Designing an antibody Fv against a Flavobacteriia lipocalin-like protein

The target was the lipocalin-like domain-containing protein from Flavobacteriia: MKRILTLLLIGFLISSCSNDDDISNQIIGNWKLTEAKFYGIEGEGSIDYSDENIIYNFKANGILVVSGGDNAGYTNGEYEYFFGEDHLGGNTDPKVLLVKINNSKWTYDLTNKKMTLGQSYVDGPNLIFERK

The starting antibody, with VH and VL each numbered sequentially, was: VH: QVQLVQSGAEVKKPGASVKVSCKAFGYTFEVHADHWVRQAPGQGLEWVGWINSNNDKTNYAQKFQGRVTMTRDTSISTAYMELSRLRSDDTAVYYCARKDFFKIGLTIWGQGTMVTVSS VL: DIQMTQSPSSVSASVGDRVTIACRASESFEASLNWYQQRPGKAPQLLIYAADTLESGVPSRFSGSGSGTDFTLTINSLQPEDFATYYCQQSFSDTMTFGGGTKLEIK

Computed backbone of the complex, before any changes:
């Protein structure tokens, strides 16, 4: 409750505030897929989706809705997702911040207003998004 | 969404060559490779190699170096595997396969092509 | 090329049993290990990737574990449809290799 008010005033009272609510809210909303980058041993490459309208809507209730994207990985529809810390590899590895879509684990990065969901660690693609 | 359809069964004599085709139907994104995997009767899976769709680069298992050639004809969405100097122990089902968009494993397989090498 | 050794080569088991299949690599790599199921007369199907992650639609009675050189596939409470041949496959190097397979037969 008071944290919503603090967000408008945080520059004068609390310069850095990190908690589970702030992290959970980072992914919520509409994200436009702009690019898929491939790093596989079979060769590198990318697909530019900028001219398409492929939207990933991460709802607060743990449901991901994909629209416009039948040819870009996840087909249109609803998927369960989890955003938080978990093991990327074996269960003895350190936990990292990641996104799970159904059972698939994606690394998470948000840099310069672009979200990157990554599977290059298993030769999968990195998916690059802009908030819509 | 992608279907891979292979050419029909072949019977060859030792010393001959065989060329198996693999035609793709449906949506194919531009970044992929076509893999070839064989399986002798009653035996396990054996990876033969891959060919990259973008630059025709190939990578073959050491066992097949010098005997296998993989090619593509992009205009008809078809990949080929040619195996030369055939021996009886080359008798196998030959599969083409692809990774899907997510590239986590071979998830798209052709129906297989039986190649029988006998005198 | 990385050699993959599976054991056992075959297992006889009953519906409801727990089965464990081992795969050992000739070189250490982290978790770039896949498991495939092949039913008679069919092409292989991906079950598990990244050593422990189930492919979409794979029942939770399947699980994978391991890293480095030693990997395990476990099937809890076998069902009739699980009688098939299972292959591990390394995806670490640019030359793929499969294990020799483990045939799971009904007792």
């Amino acid at each position: 409750m008071k944290r919503i008010l603090t967000l408008l005033l945080i520059g004068f009272l609390i310069s850095s505030c990190s908690n589970d609510d702030d992290i959970s809210n980072q992914i919520i909303g509409n994200w436009k897929l702009t690019e898929a980058k491939f790093y596989g041993i079979e060769g590198e490459g990318s697909i530019d989706y900028s001219d398409e309208n492929i939207i990933y809507n991460f709802k607060a209730n743990g449901i991901l809705v994909v629209s416009g994207g039948d040819n870009a990985g996840y087909t249109n529809g609803e998927y369960e997702y989890f955003f938080g810390e978990d093991h990327l590899g074996g269960n003895t590895d350190p936990k990292v911040l990641l996104v799970k879509i159904n059972n698939s684990k994606w690394t998470y990065d948000l840099t310069n207003k672009k979200m990157t969901l990554g599977q290059s660690y298993v030769d999968g693609p990195n998916l690059i998004f802009e908030r819509k | 969404q992608v279907q891979l359809v292979q050419s029909g069964a072949e019977v060859k004599k030792p010393g001959a060559s065989v060329k198996v085709s693999c035609k793709a139907f449906g949506y194919t994104f531009e970044v992929h490779a076509d893999h070839w995997v064989r399986q002798a009767p009653g035996q396990g899976l054996e990876w033969v190699g891959w060919i990259n769709s973008n630059n025709d680069k190939t990578n073959y298992a050491q066992k097949f170096q010098g005997r296998v050639t993989m090619t593509r004809d992009t205009s008809i969405s078809t990949a080929y595997m040619e195996l030369s100097r055939l021996r009886s122990d080359d008798t196998a089902v030959y599969y083409c396969a692809r990774k899907d968009f997510f590239k986590i494993g071979l998830t798209i397989w052709g129906q297989g092509t039986m190649v029988t090498v006998s005198s | 090329d990385i050699q993959m050794t599976q054991s056992p080569s075959s297992v006889s088991a009953s519906v409801g049993d727990r089965v464990t299949i081992a795969c050992r690599a000739s070189e250490s790599f982290e978790a770039s290990l896949n498991w495939y199921q092949q039913r008679p007369g069919k092409a292989p199907q991906l079950l598990i990737y990244a050593a422990d992650t189930l492919e979409s639609g794979v029942p939770s009675r399947f699980s994978g574990s391991g890293s480095g050189t030693d990997f395990t596939l476990t099937i809890n409470s076998l069902q009739p449809e699980d009688f098939a041949t299972y292959y591990c496959q390394q995806s670490f190097s640019d030359t793929m290799t499969f294990g020799g397979g483990t045939k799971l037969e009904i007792k």

Every structure and binding outcome described here was computed, and none was measured.

1. The first trial combined VH Asn54→Gln, VH Lys103→His and VL Tyr49→Leu, and ranked level with the starting design, which remained the reference. Histidine lay against target Phe38 as lysine had, and glutamine still only grazed target Glu44. Leucine gave up a hydrogen bond to target Ser104 at no evident net cost.

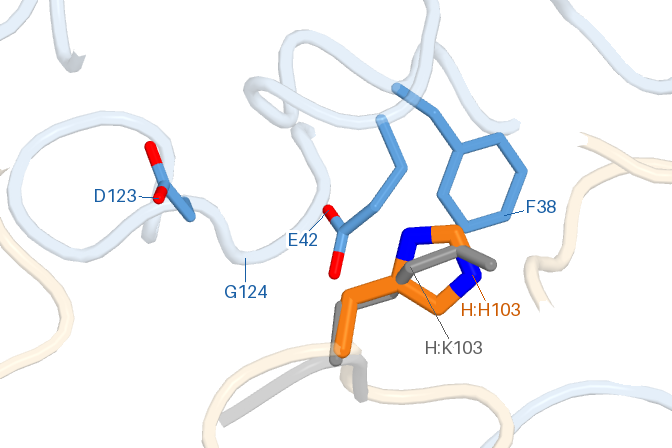
VH Lys103→His near target Phe38 and Asp123, with the old side chain gray, the new one orange and target residues blue. The close-ups each come from a single predicted structure, whose polar contacts are dashed; the discussion ignores those that don't recur across predictions.

2. VH Tyr27→Ala with VH Phe101→Tyr was predicted to boost binding and became the reference. Alanine let go of target Asn71, and the pose shifted. VH Tyr101 kept target Phe38 but left the largely nonpolar patch around Ala36 and Pro125, which VH Phe102 now occupied. That rearrangement may explain the gain, though neither swap was tested alone.

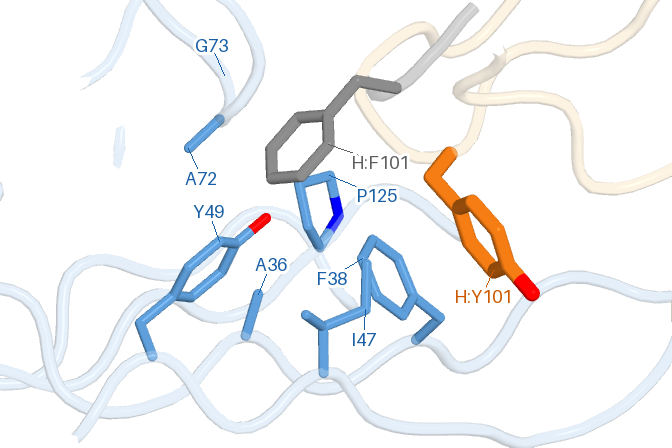
VH Phe101→Tyr with target Ala36, Phe38 and Pro125.

3. VH Phe102→Val, VL Ser91→Trp and VL Ser93→Met together ranked far worse. The complex could not be modelled reliably, so the new contacts were unknown. Valine was plausibly too small to replace a ring spanning target Ala36, Phe38, Tyr49 and Pro125, but the bulkier VL residues might also have crowded target Ile41.

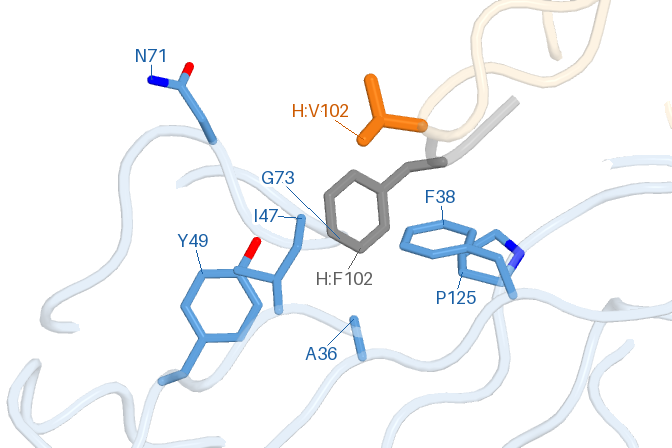
VH Phe102→Val with target Ala36, Phe38, Tyr49 and Pro125.

4. VL Leu54→Thr and VL Asp94→Val left the ranking about the same. Threonine added a hydrogen bond to target Asn103, and valine settled against target Ile41, which aspartate had only brushed. Both pairings made chemical sense, yet the reference stood.

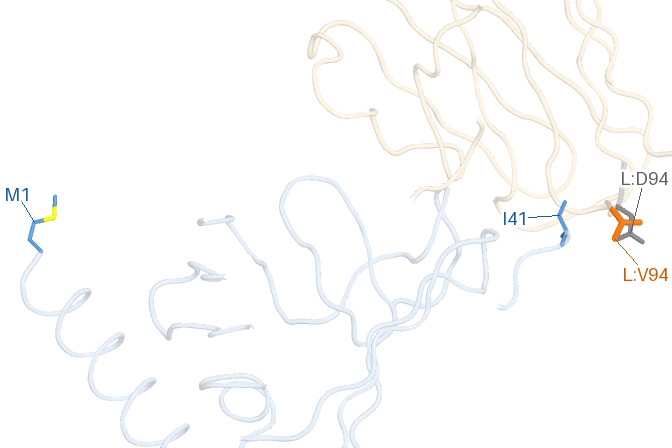
VL Asp94→Val beside target Ile41.

5. With VH Val31→Tyr and VL Ser32→Asn, the design ranked better, and both swaps were kept. Where valine had made no lasting contact, tyrosine reached target Phe38 and Ile47 and hydrogen-bonded to the Ser46 backbone. VH Phe29 joined it on that hydrophobic surface. Asparagine bonded to the backbone of target Tyr121 and rested against Val122, so the longer reach at either site could have helped.

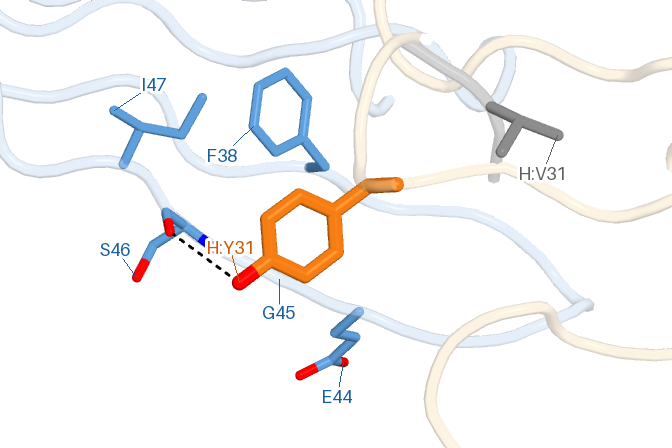
VH Val31→Tyr with target Phe38, Ser46 and Ile47, the old binder laid onto the new pose.

6. The pair VL Ala50→Leu and VL Asp94→Ile was predicted to diminish binding sharply and was dropped. The two positions still met target Val122 and Ile41, respectively. However, VH Ile104 lost target Gln119 and Val122, and VH Lys99 traded its bond to the target Asp123 backbone for a salt bridge with Glu42. Since the similar valine had been tolerated at VL 94, crowding by leucine seemed the likelier cause.

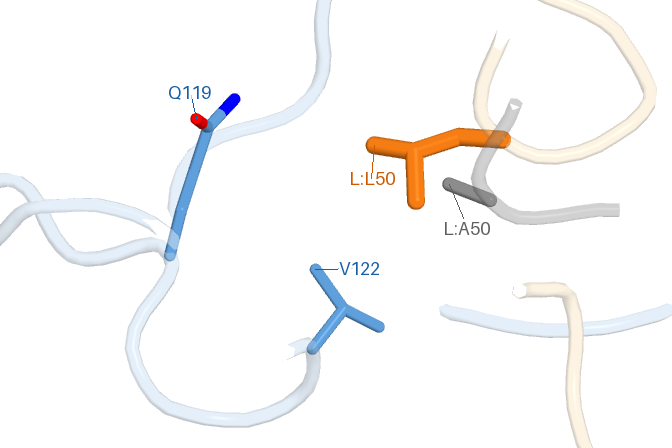
VL Ala50→Leu beside target Gln119 and Val122.

7. VH Tyr101→His and VH Lys103→Arg made little difference to predicted binding, and the reference held. Histidine stayed on target Phe38 without tyrosine's hydrogen bonds to the Glu42 and Gly43 backbone, suggesting that those bonds were dispensable. Arginine, like lysine, only skimmed target Asp123.

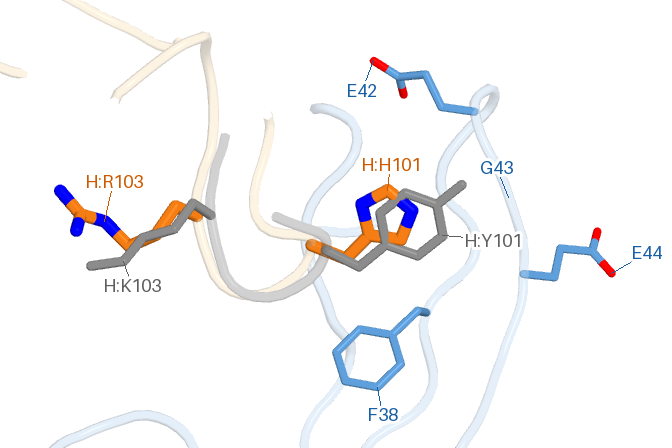
VH Tyr101→His and VH Lys103→Arg with target Phe38, Glu42 and Gly43.

8. VH Lys103→Arg, this time with VH Ile104→Val, ranked alongside the reference and was not kept. Arginine again stayed at the margin. The shorter valine lost target Gln119 but held Val122, perhaps the more useful partner for a hydrophobic side chain.

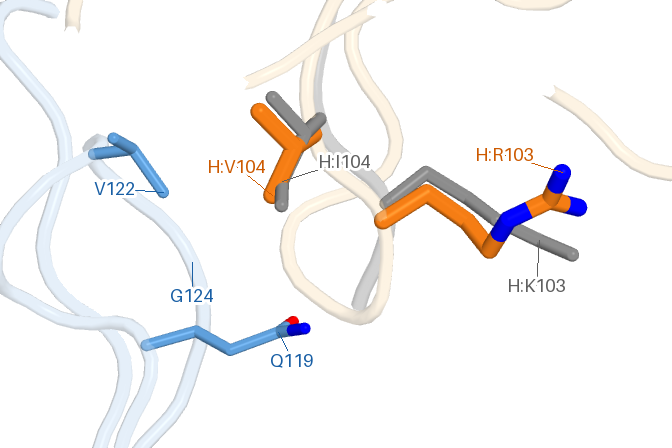
VH Ile104→Val and VH Lys103→Arg with target Gln119, Val122 and Gly124.

9. VH Tyr31→Met, VL Tyr49→His and VL Ala51→Leu produced no real change in rank, leaving the reference in place. Methionine covered target Phe38 and Ile47, although VH Phe29 slipped off them. Hydrogen bonds to target Ser46 and Ser104 disappeared, while leucine reached target Gly89. Gains and losses may have cancelled.

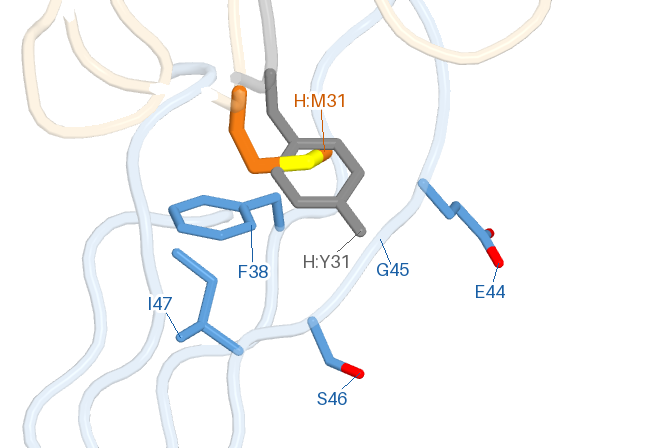
VH Tyr31→Met with target Phe38, Gly45 and Ile47.

10. After VH Ala33→Thr and VL Glu30→Asp, predicted binding was about unchanged, and neither swap was retained. Threonine sat against target Glu42 as alanine had, suggesting room for a slightly larger residue. Aspartate lost only a glancing contact with target Asn91.

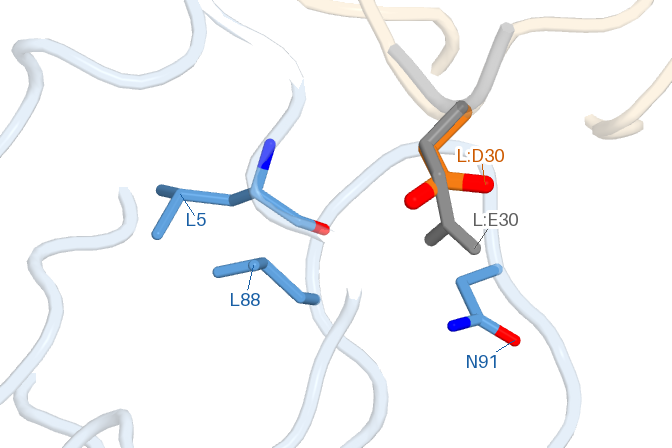
VL Glu30→Asp near target Leu88 and Asn91.

11. VH Tyr31→Phe, VH Tyr101→Phe and VL Thr53→Ser were together predicted to boost binding, giving a new reference. Without their hydroxyls, both rings lost hydrogen bonds to the target backbone but stayed on Phe38, lying along Gly45 to Ile47 and Glu42 to Gly43, respectively. Serine bonded to the backbone of target Asn103, and VH Lys99 gained a salt bridge with target Asp123. Shedding hydroxyls that must be stripped of water may have helped, but so may the new polar contacts.

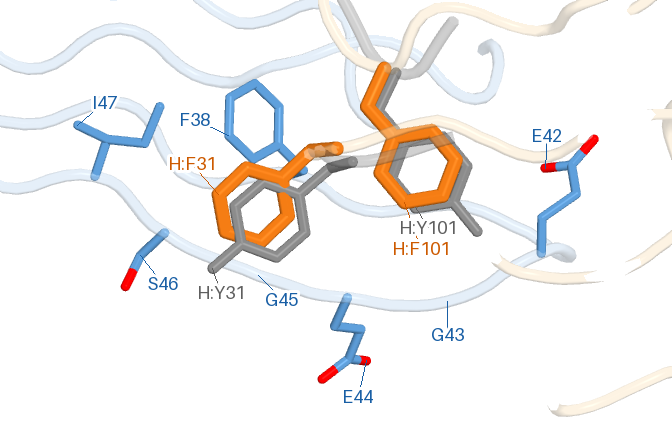
VH Tyr101→Phe and VH Tyr31→Phe with target Phe38, Glu42 and Ile47.

12. VH Phe31→Tyr with VL Ala31→Leu ranked about even with the reference, which stayed. Tyrosine recovered its bond to the target Ser46 backbone and leucine met target Gly89 and Tyr121, while VH Lys99 lost its polar links to target Asp123. The result showed no clear preference between the two rings at VH 31.

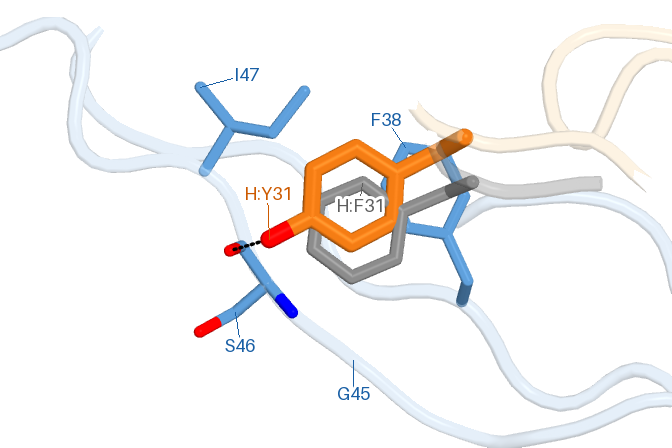
VH Phe31→Tyr with target Phe38, Ser46 and Ile47.

13. VH Ile104→Val and VL Asp94→Asn hardly moved the ranking and were set aside. Valine again kept target Val122, and asparagine leaned on target Ile41. The salt bridge from VH Lys99 to target Asp123 vanished once more, suggesting that it was not decisive alone.

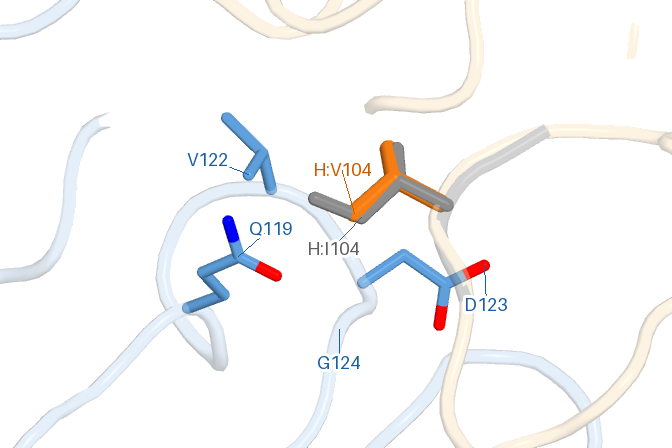
VH Ile104→Val with target Gln119, Val122 and Asp123.

14. Combining VH Phe29→Pro with VH Phe101→Leu gave a design that ranked worse, so both rings stayed. Proline lost the contacts with target Phe38 and Ile47, while leucine kept target Phe38 and Glu42 but not Gly43. Reduced aromatic cover was a plausible cause, although VH Phe29 had lost the same contacts in trial 9 without a net penalty.

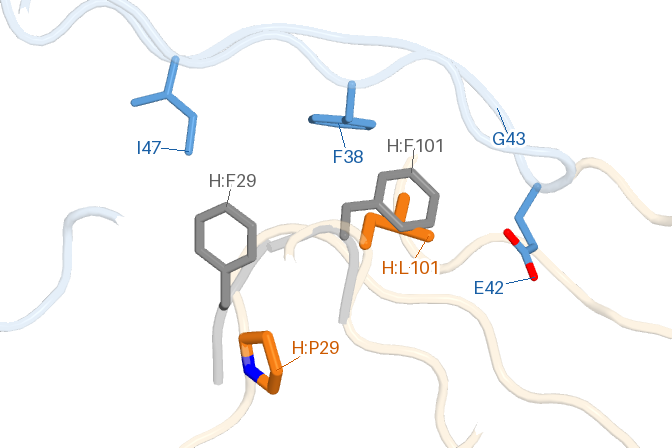
VH Phe101→Leu and VH Phe29→Pro with target Phe38, Glu42 and Ile47.

15. VL Ala31→Leu, VL Phe92→Tyr and VL Met96→Val were predicted to leave binding much as it was, and none was adopted. Leucine reached target Leu88, Gly89 and Tyr121, while the other two remained at the edge of target Ile41. VL Ser53 lost its bond to target Asn103, possibly offsetting the added contact.

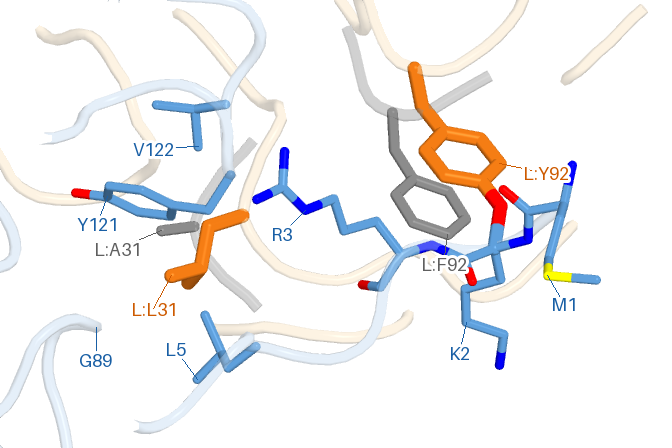
VL Ala31→Leu and VL Phe92→Tyr with target Gly89, Tyr121 and Val122.

16. VH Phe31→His, VL Ser53→Thr and VL Asp94→Lys roughly matched the reference in rank without replacing it. Histidine held target Phe38 and Ile47 as VH Phe29 came away, and threonine touched target Asn103 without the backbone bond. Lysine lay against target Ile41, so even a charge reversal appeared acceptable at VL 94.

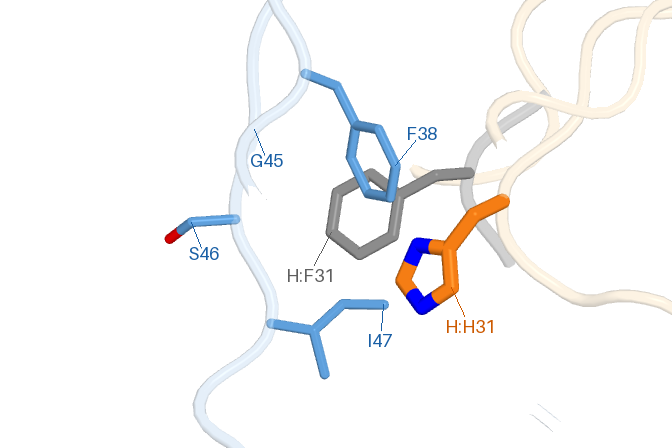
VH Phe31→His with target Phe38, Gly45 and Ile47.

17. VH Phe31→Leu, VH Lys99→Asp and VH Phe102→Lys were predicted to diminish binding greatly and were discarded. Leucine lost target Ser46 and Ile47. Aspartate gave up target Asp123 and put a negative charge beside target Glu42, while the new lysine kept only target Phe38 from the ring's broad footprint. Charge repulsion and lost hydrophobic contact were both likely causes, but could not be separated.

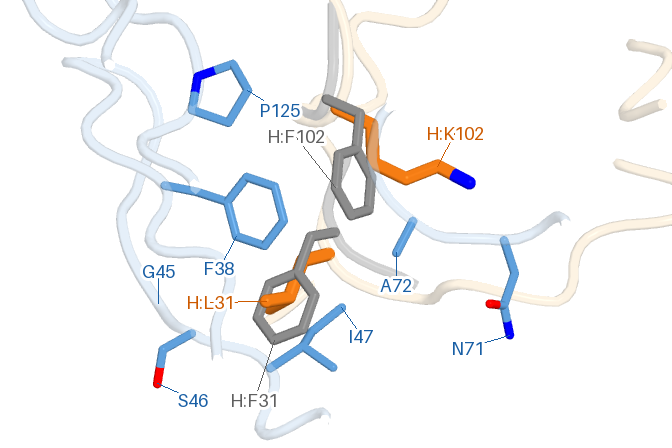
VH Phe102→Lys and VH Phe31→Leu with target Phe38, Ile47, Ala72 and Pro125.

The best design overall came from trial 11 and ranked far better than the start. It carried VH Tyr27→Ala, VH Val31→Phe, VL Ser32→Asn and VL Thr53→Ser, with VH 101 back at its original phenylalanine.

Its sequence was: VH: QVQLVQSGAEVKKPGASVKVSCKAFGATFEFHADHWVRQAPGQGLEWVGWINSNNDKTNYAQKFQGRVTMTRDTSISTAYMELSRLRSDDTAVYYCARKDFFKIGLTIWGQGTMVTVSS VL: DIQMTQSPSSVSASVGDRVTIACRASESFEANLNWYQQRPGKAPQLLIYAADSLESGVPSRFSGSGSGTDFTLTINSLQPEDFATYYCQQSFSDTMTFGGGTKLEIK

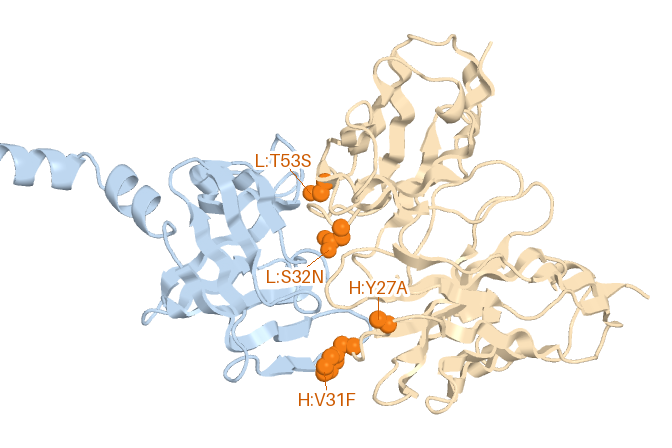
The final complex, with the target pale blue, the binder pale orange and side chains that differ from the start as orange spheres.

The predictions favored aromatic cover around target Phe38 and Ile47, supplied by VH Phe29, Phe31, Phe101 and Phe102, with the last extending to target Ala36 and Pro125. VH 31 also accepted tyrosine, methionine or histidine, each of which reached target Ile47, and VH 101 accepted other rings. Near the target's acidic Glu42 and Asp123, the favored designs kept positive VH Lys99, with VH His35 and Asn52 providing hydrogen bonds to target Glu42.

Around target Val122, the models favored isoleucine or valine at VH 104 and a small alanine at VL 50. Short polar side chains, VL Asn32 and Ser53, suited the target backbone at Tyr121 and Asn103. Extra contact from VL 31 or VL 94 brought no evident gain. The changes to avoid, each seen only alongside other swaps, were a small or charged residue at VH 102, an acid at VH 99, added bulk at VL 50, and removal of the rings at VH 29 and VH 101 together.